# Side-chain swaps in a minibinder against a single-stranded DNA-binding protein

The target is the single-stranded DNA-binding protein of Granulicatella sp. zg-ZJ.

Target sequence: MNCVNITGYLTKELSLKILENGTKVLNIRLANNQSKKNTSGEYEVCFFNMVAYNQIAENMCQHLKKGDRIGVTGKLISEQYRDKENRECEITKITIQHVDYLM

Starting binder sequence: MSPEEVADRFARLLKKSEKRAKNFLFRNLLGLNSEKQLKILRRVARKGRKANPEAAVRILERGLKKGMFDKKDEKKMREIIKAAQ

A model of the two together, with the target as the first chain:
Amino acid sequence: MNCVNITGYLTKELSLKILENGTKVLNIRLANNQSKKNTSGEYEVCFFNMVAYNQIAENMCQHLKKGDRIGVTGKLISEQYRDKENRECEITKITIQHVDYLM
Amino acid sequence: MSPEEVADRFARLLKKSEKRAKNFLFRNLLGLNSEKQLKILRRVARKGRKANPEAAVRILERGLKKGMFDKKDEKKMREIIKAAQ
Repeated sequence: MNCVNITGYLTKELSLKILENGTKVLNIRLANNQSKKNTSGEYEVCFFNMVAYNQIAENMCQHLKKGDRIGVTGKLISEQYRDKENRECEITKITIQHVDYLM
Repeated sequence: MSPEEVADRFARLLKKSEKRAKNFLFRNLLGLNSEKQLKILRRVARKGRKANPEAAVRILERGLKKGMFDKKDEKKMREIIKAAQ
């Protein structure tokens, strides 16, 4: 089972990329207001990197702007890359499968 | 809350708890466009400098590090951070 359901606010303006093969890509960063207190007794804002492709990416860019609230259904993906020092690094992202356009 | 009200409460919280002040500020920046965020942050820097400049700078730098802002606003954020010093 690999399923994520998160609500939050778009932190940045949306910028659609088009890859050489025609794939449309939208990278976003969502700020989630945690409902559970941390070890210090405070509610935290957490940030999640997400990616949408093709029709979902286009629709998001057409309807959303920085500060808008959305609900996301998606899955975790793990991507490996090499940093500037040629070390193997890993980043976890959420691939967006469905967007609920909240007001 | 107006930018002035956010900044006043931020400064009061900053005297009690750096973590509470940080969380309060970050929550009050959600759902806002860049222009509104910068208005709040300029006032927060001024009031935070009076209350605890080192803590205010740490909070503002954490917001920058966490990627809460567009890259186009990074220069303005660094100026705001300098104003809190």

All structures and outcomes described here are computed predictions, and none has been verified by measurement.

## Round 1: Binder positions 31, 34, 66 and 70

With p.Gly31Val, p.Ser34Phe, p.Lys66Phe and p.Asp70Thr, predicted affinity falls sharply. In the starting design, the binder's Ser34 hydrogen-bonds to the target's Lys66, and its Asp70 forms a salt bridge with the same lysine. Phenylalanine cannot supply that hydrogen bond, nor threonine the charge. The variant has no reliable placement, so the cause is uncertain. The starting design remains the template, the best design so far, on which each new round builds.

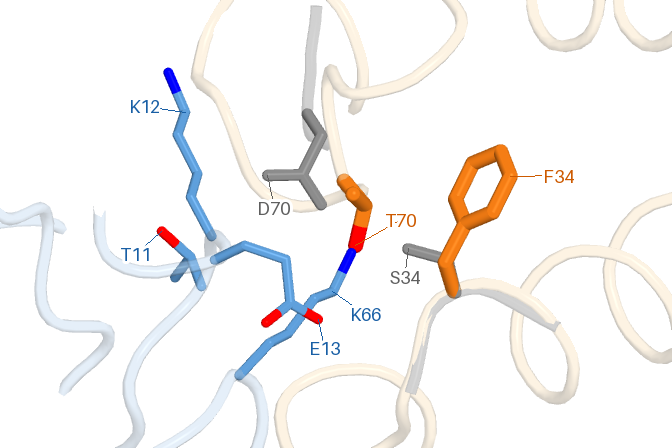
The swaps p.Asp70Thr and p.Ser34Phe, laid onto the template's pose near target Lys12, Glu13 and Lys66, with old side chains gray, new ones orange and target residues blue. Throughout, dashed lines are the polar contacts of just the one model drawn; the text follows the consensus of the predictions, so the two can differ.

## Round 2: Binder positions 20, 27, 32 and 69

Combining p.Arg20Leu, p.Arg27Glu, p.Leu32Ile and p.Phe69Tyr is expected to reduce affinity greatly. Leucine cannot keep the salt bridge from binder Arg20 to target Glu42, while the other replaced residues only graze the target. The model cannot dock this variant with confidence, and no single swap can be blamed.

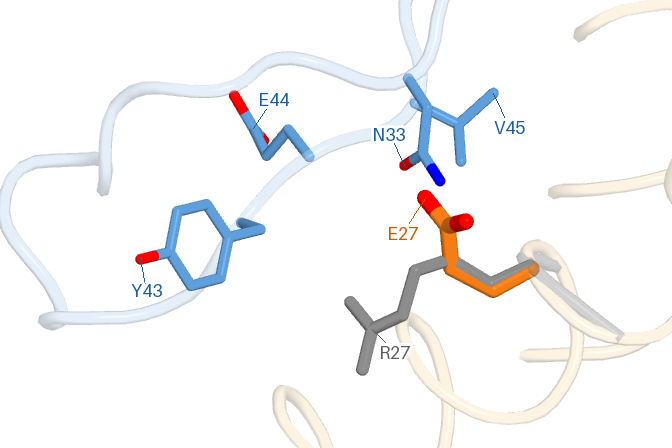
The swap p.Arg27Glu, laid onto the template's pose near target Asn33, Tyr43, Glu44 and Val45.

## Round 3: Binder position 66

The swap p.Lys66Gln makes the modelled interaction much stronger. Old and new residues, in binder helix 4, both pack against target Phe47 and hydrogen-bond through their backbone to target Arg29. The contacts therefore do not explain the gain, but a neutral amide plausibly avoids repulsion between the lysine and that arginine. This variant becomes the template.

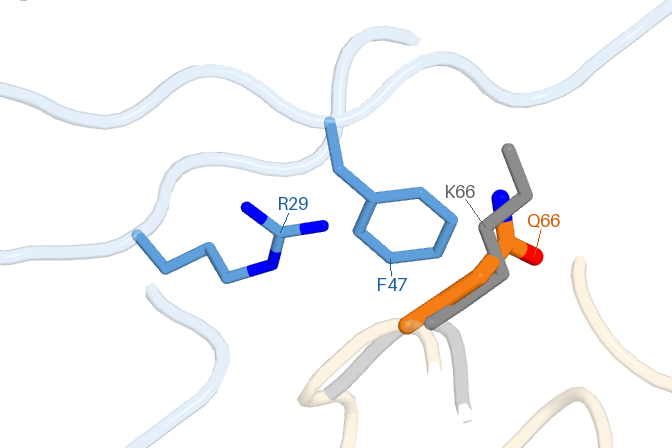
The swap p.Lys66Gln with target Arg29 and Phe47.

## Round 4: Binder position 19

After p.Lys19Ser, predicted binding is essentially unchanged. The lysine, in binder helix 2, hydrogen-bonds to target Ser40, and the serine bonds to target Glu42 instead. One exposed polar contact seems about as good as the other, and the template is kept.

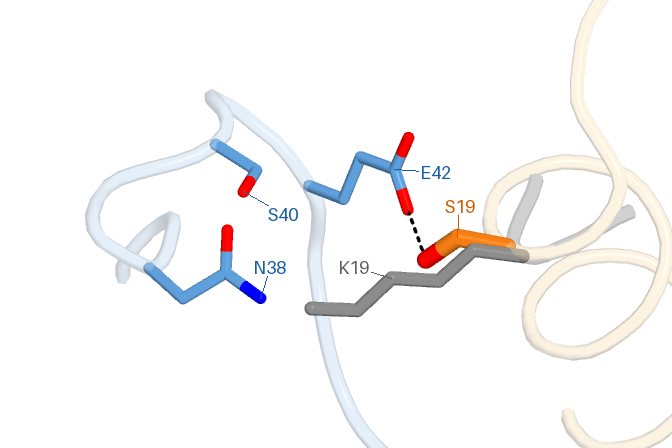
The swap p.Lys19Ser with target Asn38, Ser40 and Glu42.

## Round 5: Binder positions 23, 32, 69 and 70

Predicted binding is greatly reduced by p.Asn23Tyr, p.Leu32Phe, p.Phe69Gln and p.Asp70Ile. Binder Asn23 hydrogen-bonds to target Glu42 and the backbone of target Tyr43, a fit that a bulky ring may not reproduce. Isoleucine at binder position 70 also removes the charge paired with target Lys66. These are only candidate causes, since no dependable complex emerges.

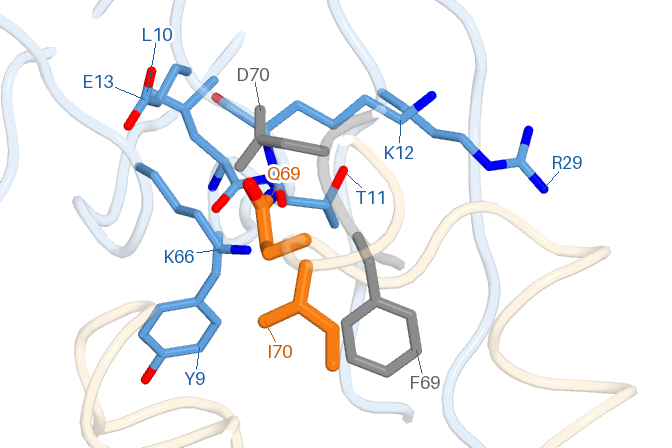
The swaps p.Asp70Ile and p.Phe69Gln, laid onto the template's pose near target Thr11, Lys12, Glu13 and Lys66.

## Round 6: Binder positions 27, 33, 34 and 70

When p.Arg27Asn, p.Asn33Val, p.Ser34Ile and p.Asp70Pro are made together, the modelled interaction gets far weaker. In the template, binder Arg27 hydrogen-bonds to target Asn33, while binder Ser34 and Asp70 engage target Lys66. Isoleucine and proline offer that lysine no polar side chain, and proline also constrains the binder's loop. The variant's position is too uncertain to separate these effects.

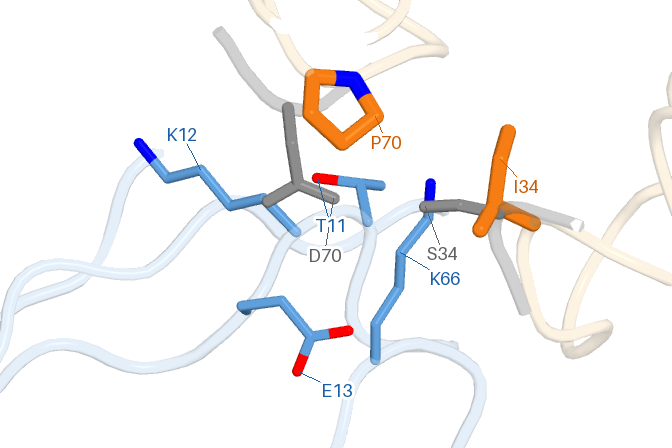
The swaps p.Asp70Pro and p.Ser34Ile with target Thr11, Lys12, Glu13 and Lys66.

## Round 7: Binder positions 20, 23, 68 and 70

The set p.Arg20Ala, p.Asn23Asp, p.Met68Tyr and p.Asp70Ala brings a steep fall in predicted affinity. The alanines cannot form the template's salt bridges to target Glu42 and Lys66. Aspartate at binder position 23 would put a negative charge near target Glu42 and Glu44, and tyrosine replaces a flexible methionine resting on target Phe47. Any of these could matter, but the model finds no convincing arrangement.

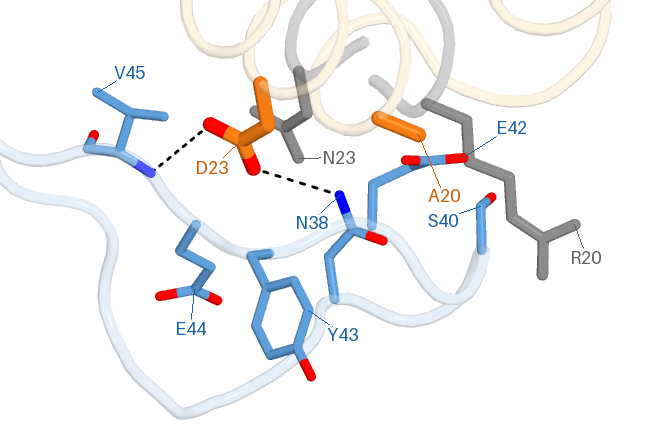
The swaps p.Asn23Asp and p.Arg20Ala with target Glu42, Tyr43 and Glu44.

## Round 8: Binder position 39

The swap p.Lys39Glu leaves predicted affinity about where it was. This position in binder helix 3 makes no lasting contact with the target in either form, which probably explains why reversing its charge is tolerated. The template keeps its lysine.

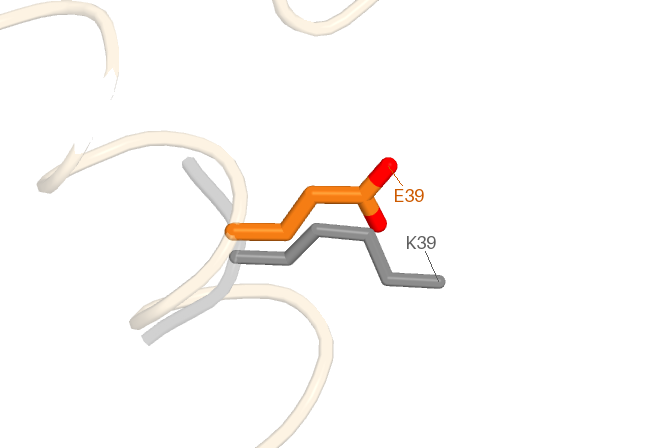
The swap p.Lys39Glu, with no target residue near enough to draw.

## Round 9: Binder positions 19, 20, 66 and 68

Together, p.Lys19Asp, p.Arg20Lys, p.Gln66Met and p.Met68Phe are expected to reduce affinity. Binder Asp19 sits near the like charge of target Glu44, and binder Lys20 touches target Glu42 without the arginine's salt bridge. Binder Met66 and Phe68 still pack on target Phe47, and Phe68 adds a backbone hydrogen bond to target Lys66. Poorer charge matching may be responsible, though no swap is isolated.

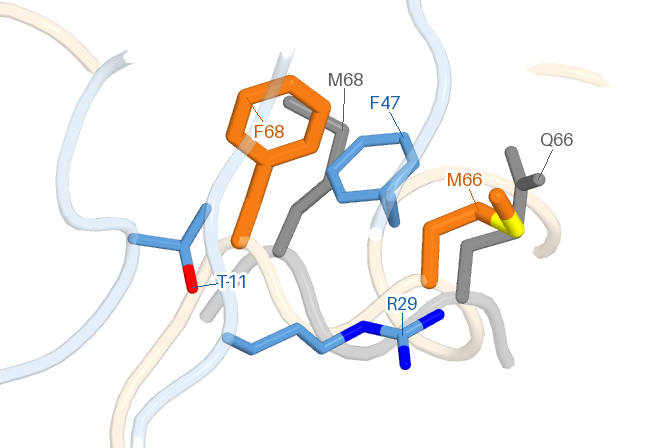
The swaps p.Met68Phe and p.Gln66Met with target Thr11, Arg29 and Phe47.

## Round 10: Binder position 31

With p.Gly31His, the modelled interaction gets weaker. The binder's loop glycine only brushes target Tyr9 and Gly67, whereas histidine packs against that tyrosine. Meanwhile, binder Leu30 trades target Asn33 for Ala31, and binder Asp70 loses its packing on target Glu13 and its salt bridge to target Lys66. The added bulk appears to shift the binder at a cost elsewhere.

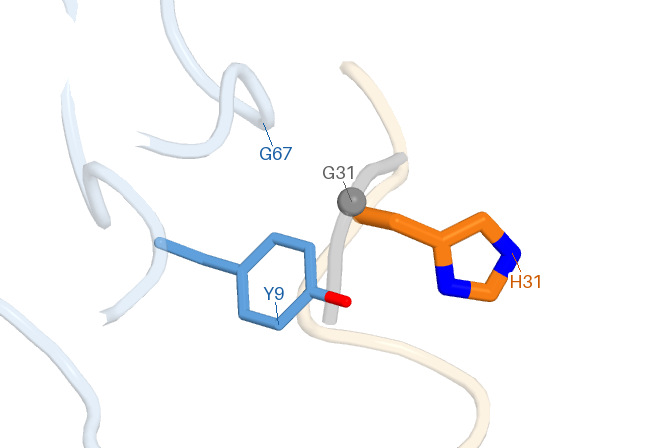
The swap p.Gly31His with target Tyr9 and Gly67.

## Round 11: Binder position 20

Predicted binding is about the same after p.Arg20Gly. The arginine packs on target Glu42 and forms a salt bridge with it, while glycine hardly reaches it. This ion pair thus seems dispensable, perhaps because water competes for both charges. The template stays as it is.

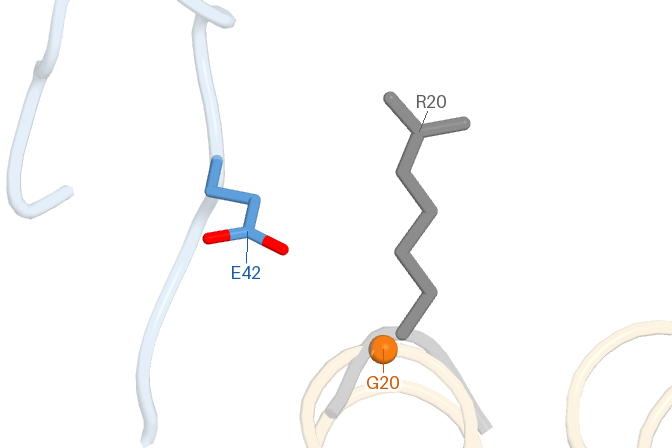
The swap p.Arg20Gly with target Glu42.

## Round 12: Binder position 63

The swap p.Gly63Ala is expected to enhance affinity. Neither residue makes steady contact with the target, but nearby binder Gln66 gains a further hydrogen bond to target Arg29, and the backbone of binder Met68 bonds to target Lys66. Alanine favors helices more than glycine does, so it may steady helix 4 and the following loop. The variant is adopted as the template.

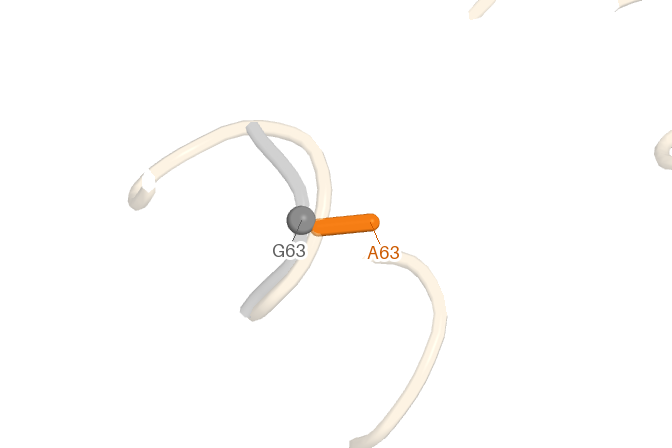
The swap p.Gly63Ala, with no target residue within drawing range.

## Round 13: Binder position 70

Predicted affinity falls with p.Asp70Glu. Both acids pack on target Lys12 and Glu13 and hydrogen-bond to the backbone of Glu13, despite its like charge. Only aspartate forms the salt bridge to target Lys66. The extra methylene probably misplaces the carboxylate, suggesting that length matters here as well as charge.

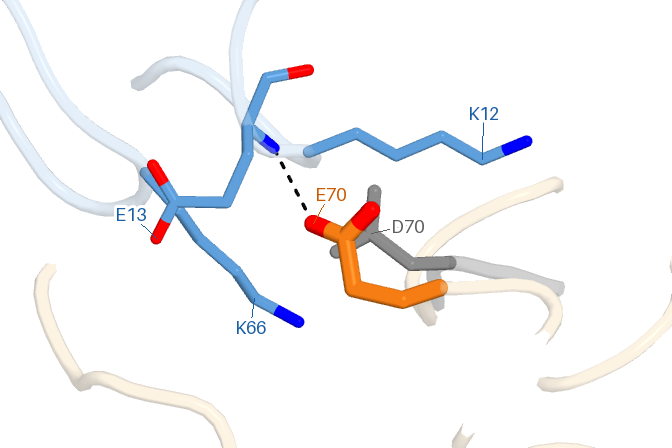
The swap p.Asp70Glu with target Lys12, Glu13 and Lys66.

## Round 14: Binder position 32

Introducing p.Leu32Glu reduces predicted binding. Both residues make only glancing contact with target Lys66 and Gly67, and binder Lys19 newly packs on target Glu42, so the contacts offer no clear explanation. The leucine may help support the binder's own loop in a way that a charged residue cannot.

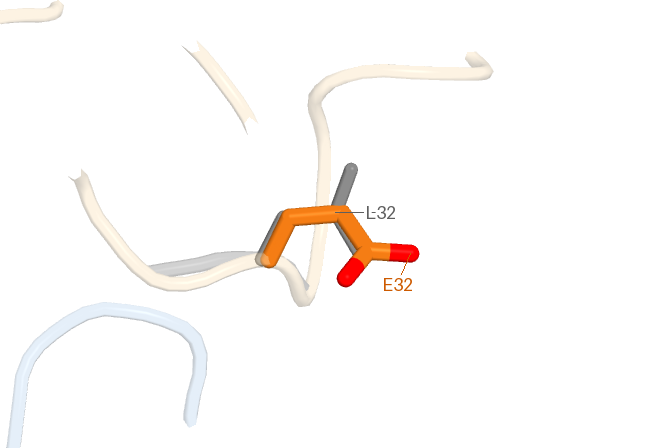
The swap p.Leu32Glu, with no target residue close enough to show.

## Round 15: Binder position 19

On the current template, p.Lys19Ser again leaves the modelled interaction essentially unchanged. Here the lysine forms a salt bridge with target Glu44, and the serine has no persistent partner. As with binder Arg20, pairing with this acidic target loop appears to add little. The swap is not kept.

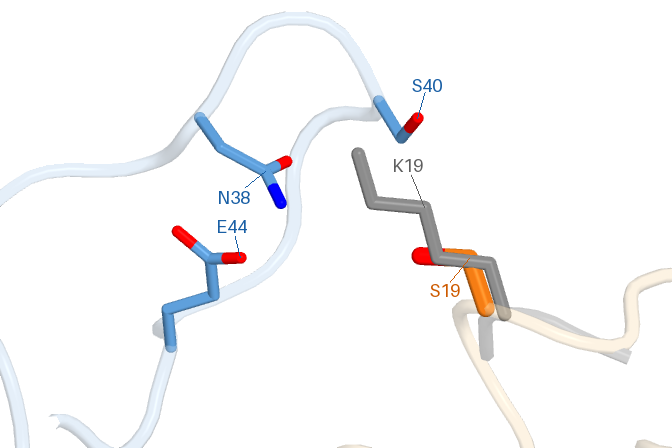
The swap p.Lys19Ser with target Asn38, Ser40 and Glu44.

## Round 16: Binder positions 26, 27, 31 and 68

The combination of p.Phe26Ile, p.Arg27Tyr, p.Gly31Leu and p.Met68Asn greatly weakens the modelled interaction. In the template, binder Phe26 covers target Val45 and Phe47, and binder Met68 also lies on Phe47. Asparagine is a poor substitute for such nonpolar packing, and leucine at binder position 31 may crowd the interface as histidine seemed to. Without a trustworthy docked structure, both explanations are tentative.

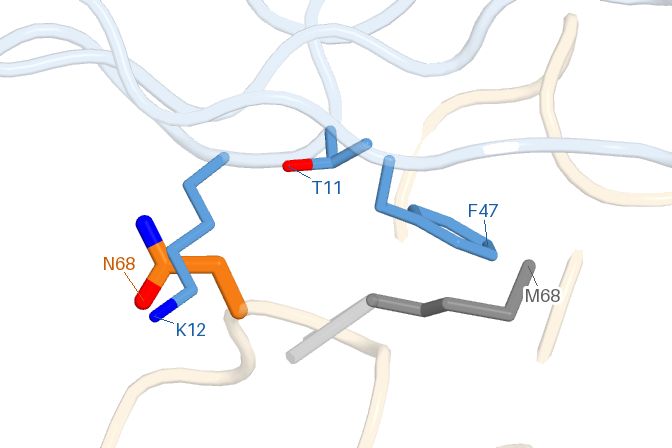
The swap p.Met68Asn, laid onto the template's pose near target Thr11, Lys12 and Phe47.

## Round 17: Binder positions 26, 27, 39 and 77

With p.Phe26Val, p.Arg27Asn, p.Lys39Glu and p.Met77Ile, predicted affinity rises. Binder Val26 keeps the packing on target Val45 and Phe47. Where binder Arg27 lay against target Asn33 and Tyr43, asparagine hydrogen-bonds to Asn33 and the Tyr43 backbone. Binder positions 39 and 77 have no steady target partner.

Elsewhere, binder Leu30 reaches target Ala31, and the backbone of binder Gly67 bonds to target Lys12 and Arg29, although the bonds gained in round 12 disappear. Smaller side chains may let the binder sit closer, but the credit belongs to the set, and all four swaps enter the template. The presence of p.Arg27Asn in round 6 shows how little a group's outcome says about one member.

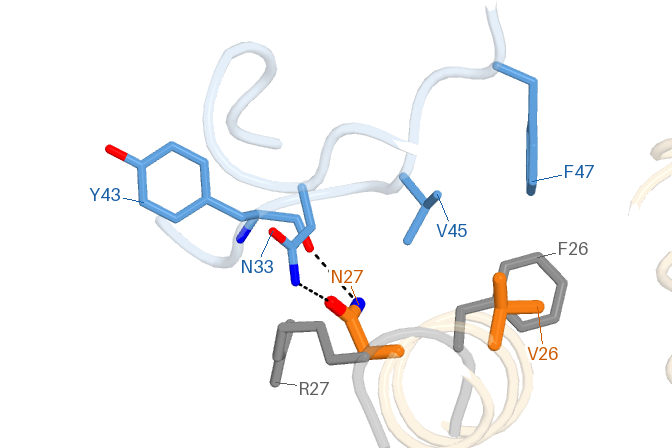
The swaps p.Arg27Asn and p.Phe26Val with target Asn33, Tyr43, Val45 and Phe47.

## Round 18: Binder positions 20, 66, 69 and 70

Predicted binding is sharply reduced by p.Arg20Lys, p.Gln66Ser, p.Phe69Tyr and p.Asp70Gln. Binder Ser66 preserves its predecessor's contacts, and binder Tyr69 only skims the target. The salt bridges to target Glu42 and Lys66 vanish, as do the backbone bonds of binder Gly67 and the packing of binder Leu30 on target Ala31, while the Met68 backbone bond to target Lys66 returns. Given rounds 11 and 13, losing the binder's Asp70 is a likelier contributor than losing its Arg20.

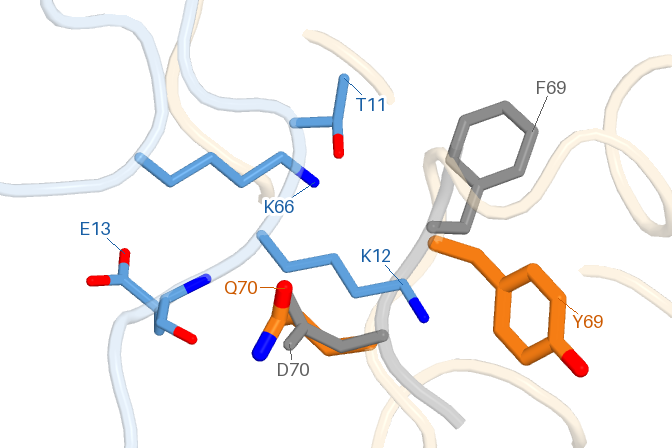
The swaps p.Asp70Gln and p.Phe69Tyr with target Thr11, Lys12, Glu13 and Lys66.

## What the target wants from a binder

The best design is the template from round 17, carrying p.Phe26Val, p.Arg27Asn, p.Lys39Glu, p.Gly63Ala, p.Lys66Gln and p.Met77Ile. Its modelled interface is confident, and its predicted binding is far better than that of the starting design.

Final binder sequence: MSPEEVADRFARLLKKSEKRAKNFLVNNLLGLNSEKQLEILRRVARKGRKANPEAAVRILERALKQGMFDKKDEKKIREIIKAAQ

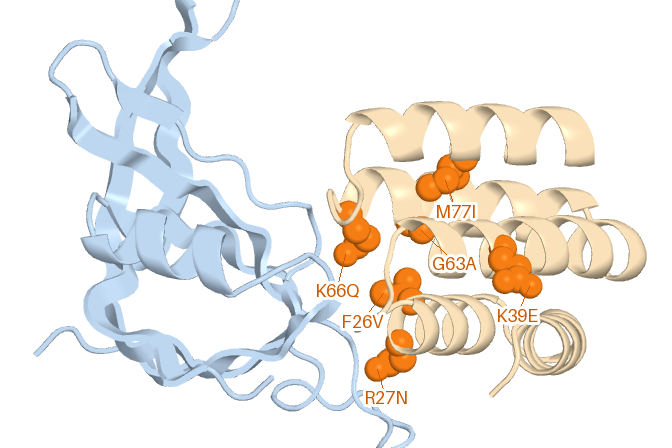
The whole final complex, with the target pale blue, the binder pale orange and side chains that differ from the start as orange spheres.

The predictions favor nonpolar side chains at binder positions 26, 30 and 68, covering the target's strand residues Tyr9, Ala31, Val45 and Phe47. Beside this patch, they favor glutamine over lysine at binder position 66, near target Arg29, and alanine over glycine at binder position 63.

Polar contacts surround the patch. The binder's Asn23 and Asn27 hydrogen-bond to the backbone of target Tyr43, and its Gly67 backbone bonds to target Lys12 and Arg29. The target's Lys66 is met by binder Ser34, Gln37, Asp70 and Asp73. Aspartate is preferred at position 70: every variant replacing it has lower predicted affinity, although only glutamate is tested alone.

The predictions argue against bulk at binder position 31, an acid in place of binder Leu32 and a lysine facing target Arg29. The binder's salt bridges from positions 19 and 20 appear individually optional, whereas the one from Asp70 to target Lys66 looks worth preserving.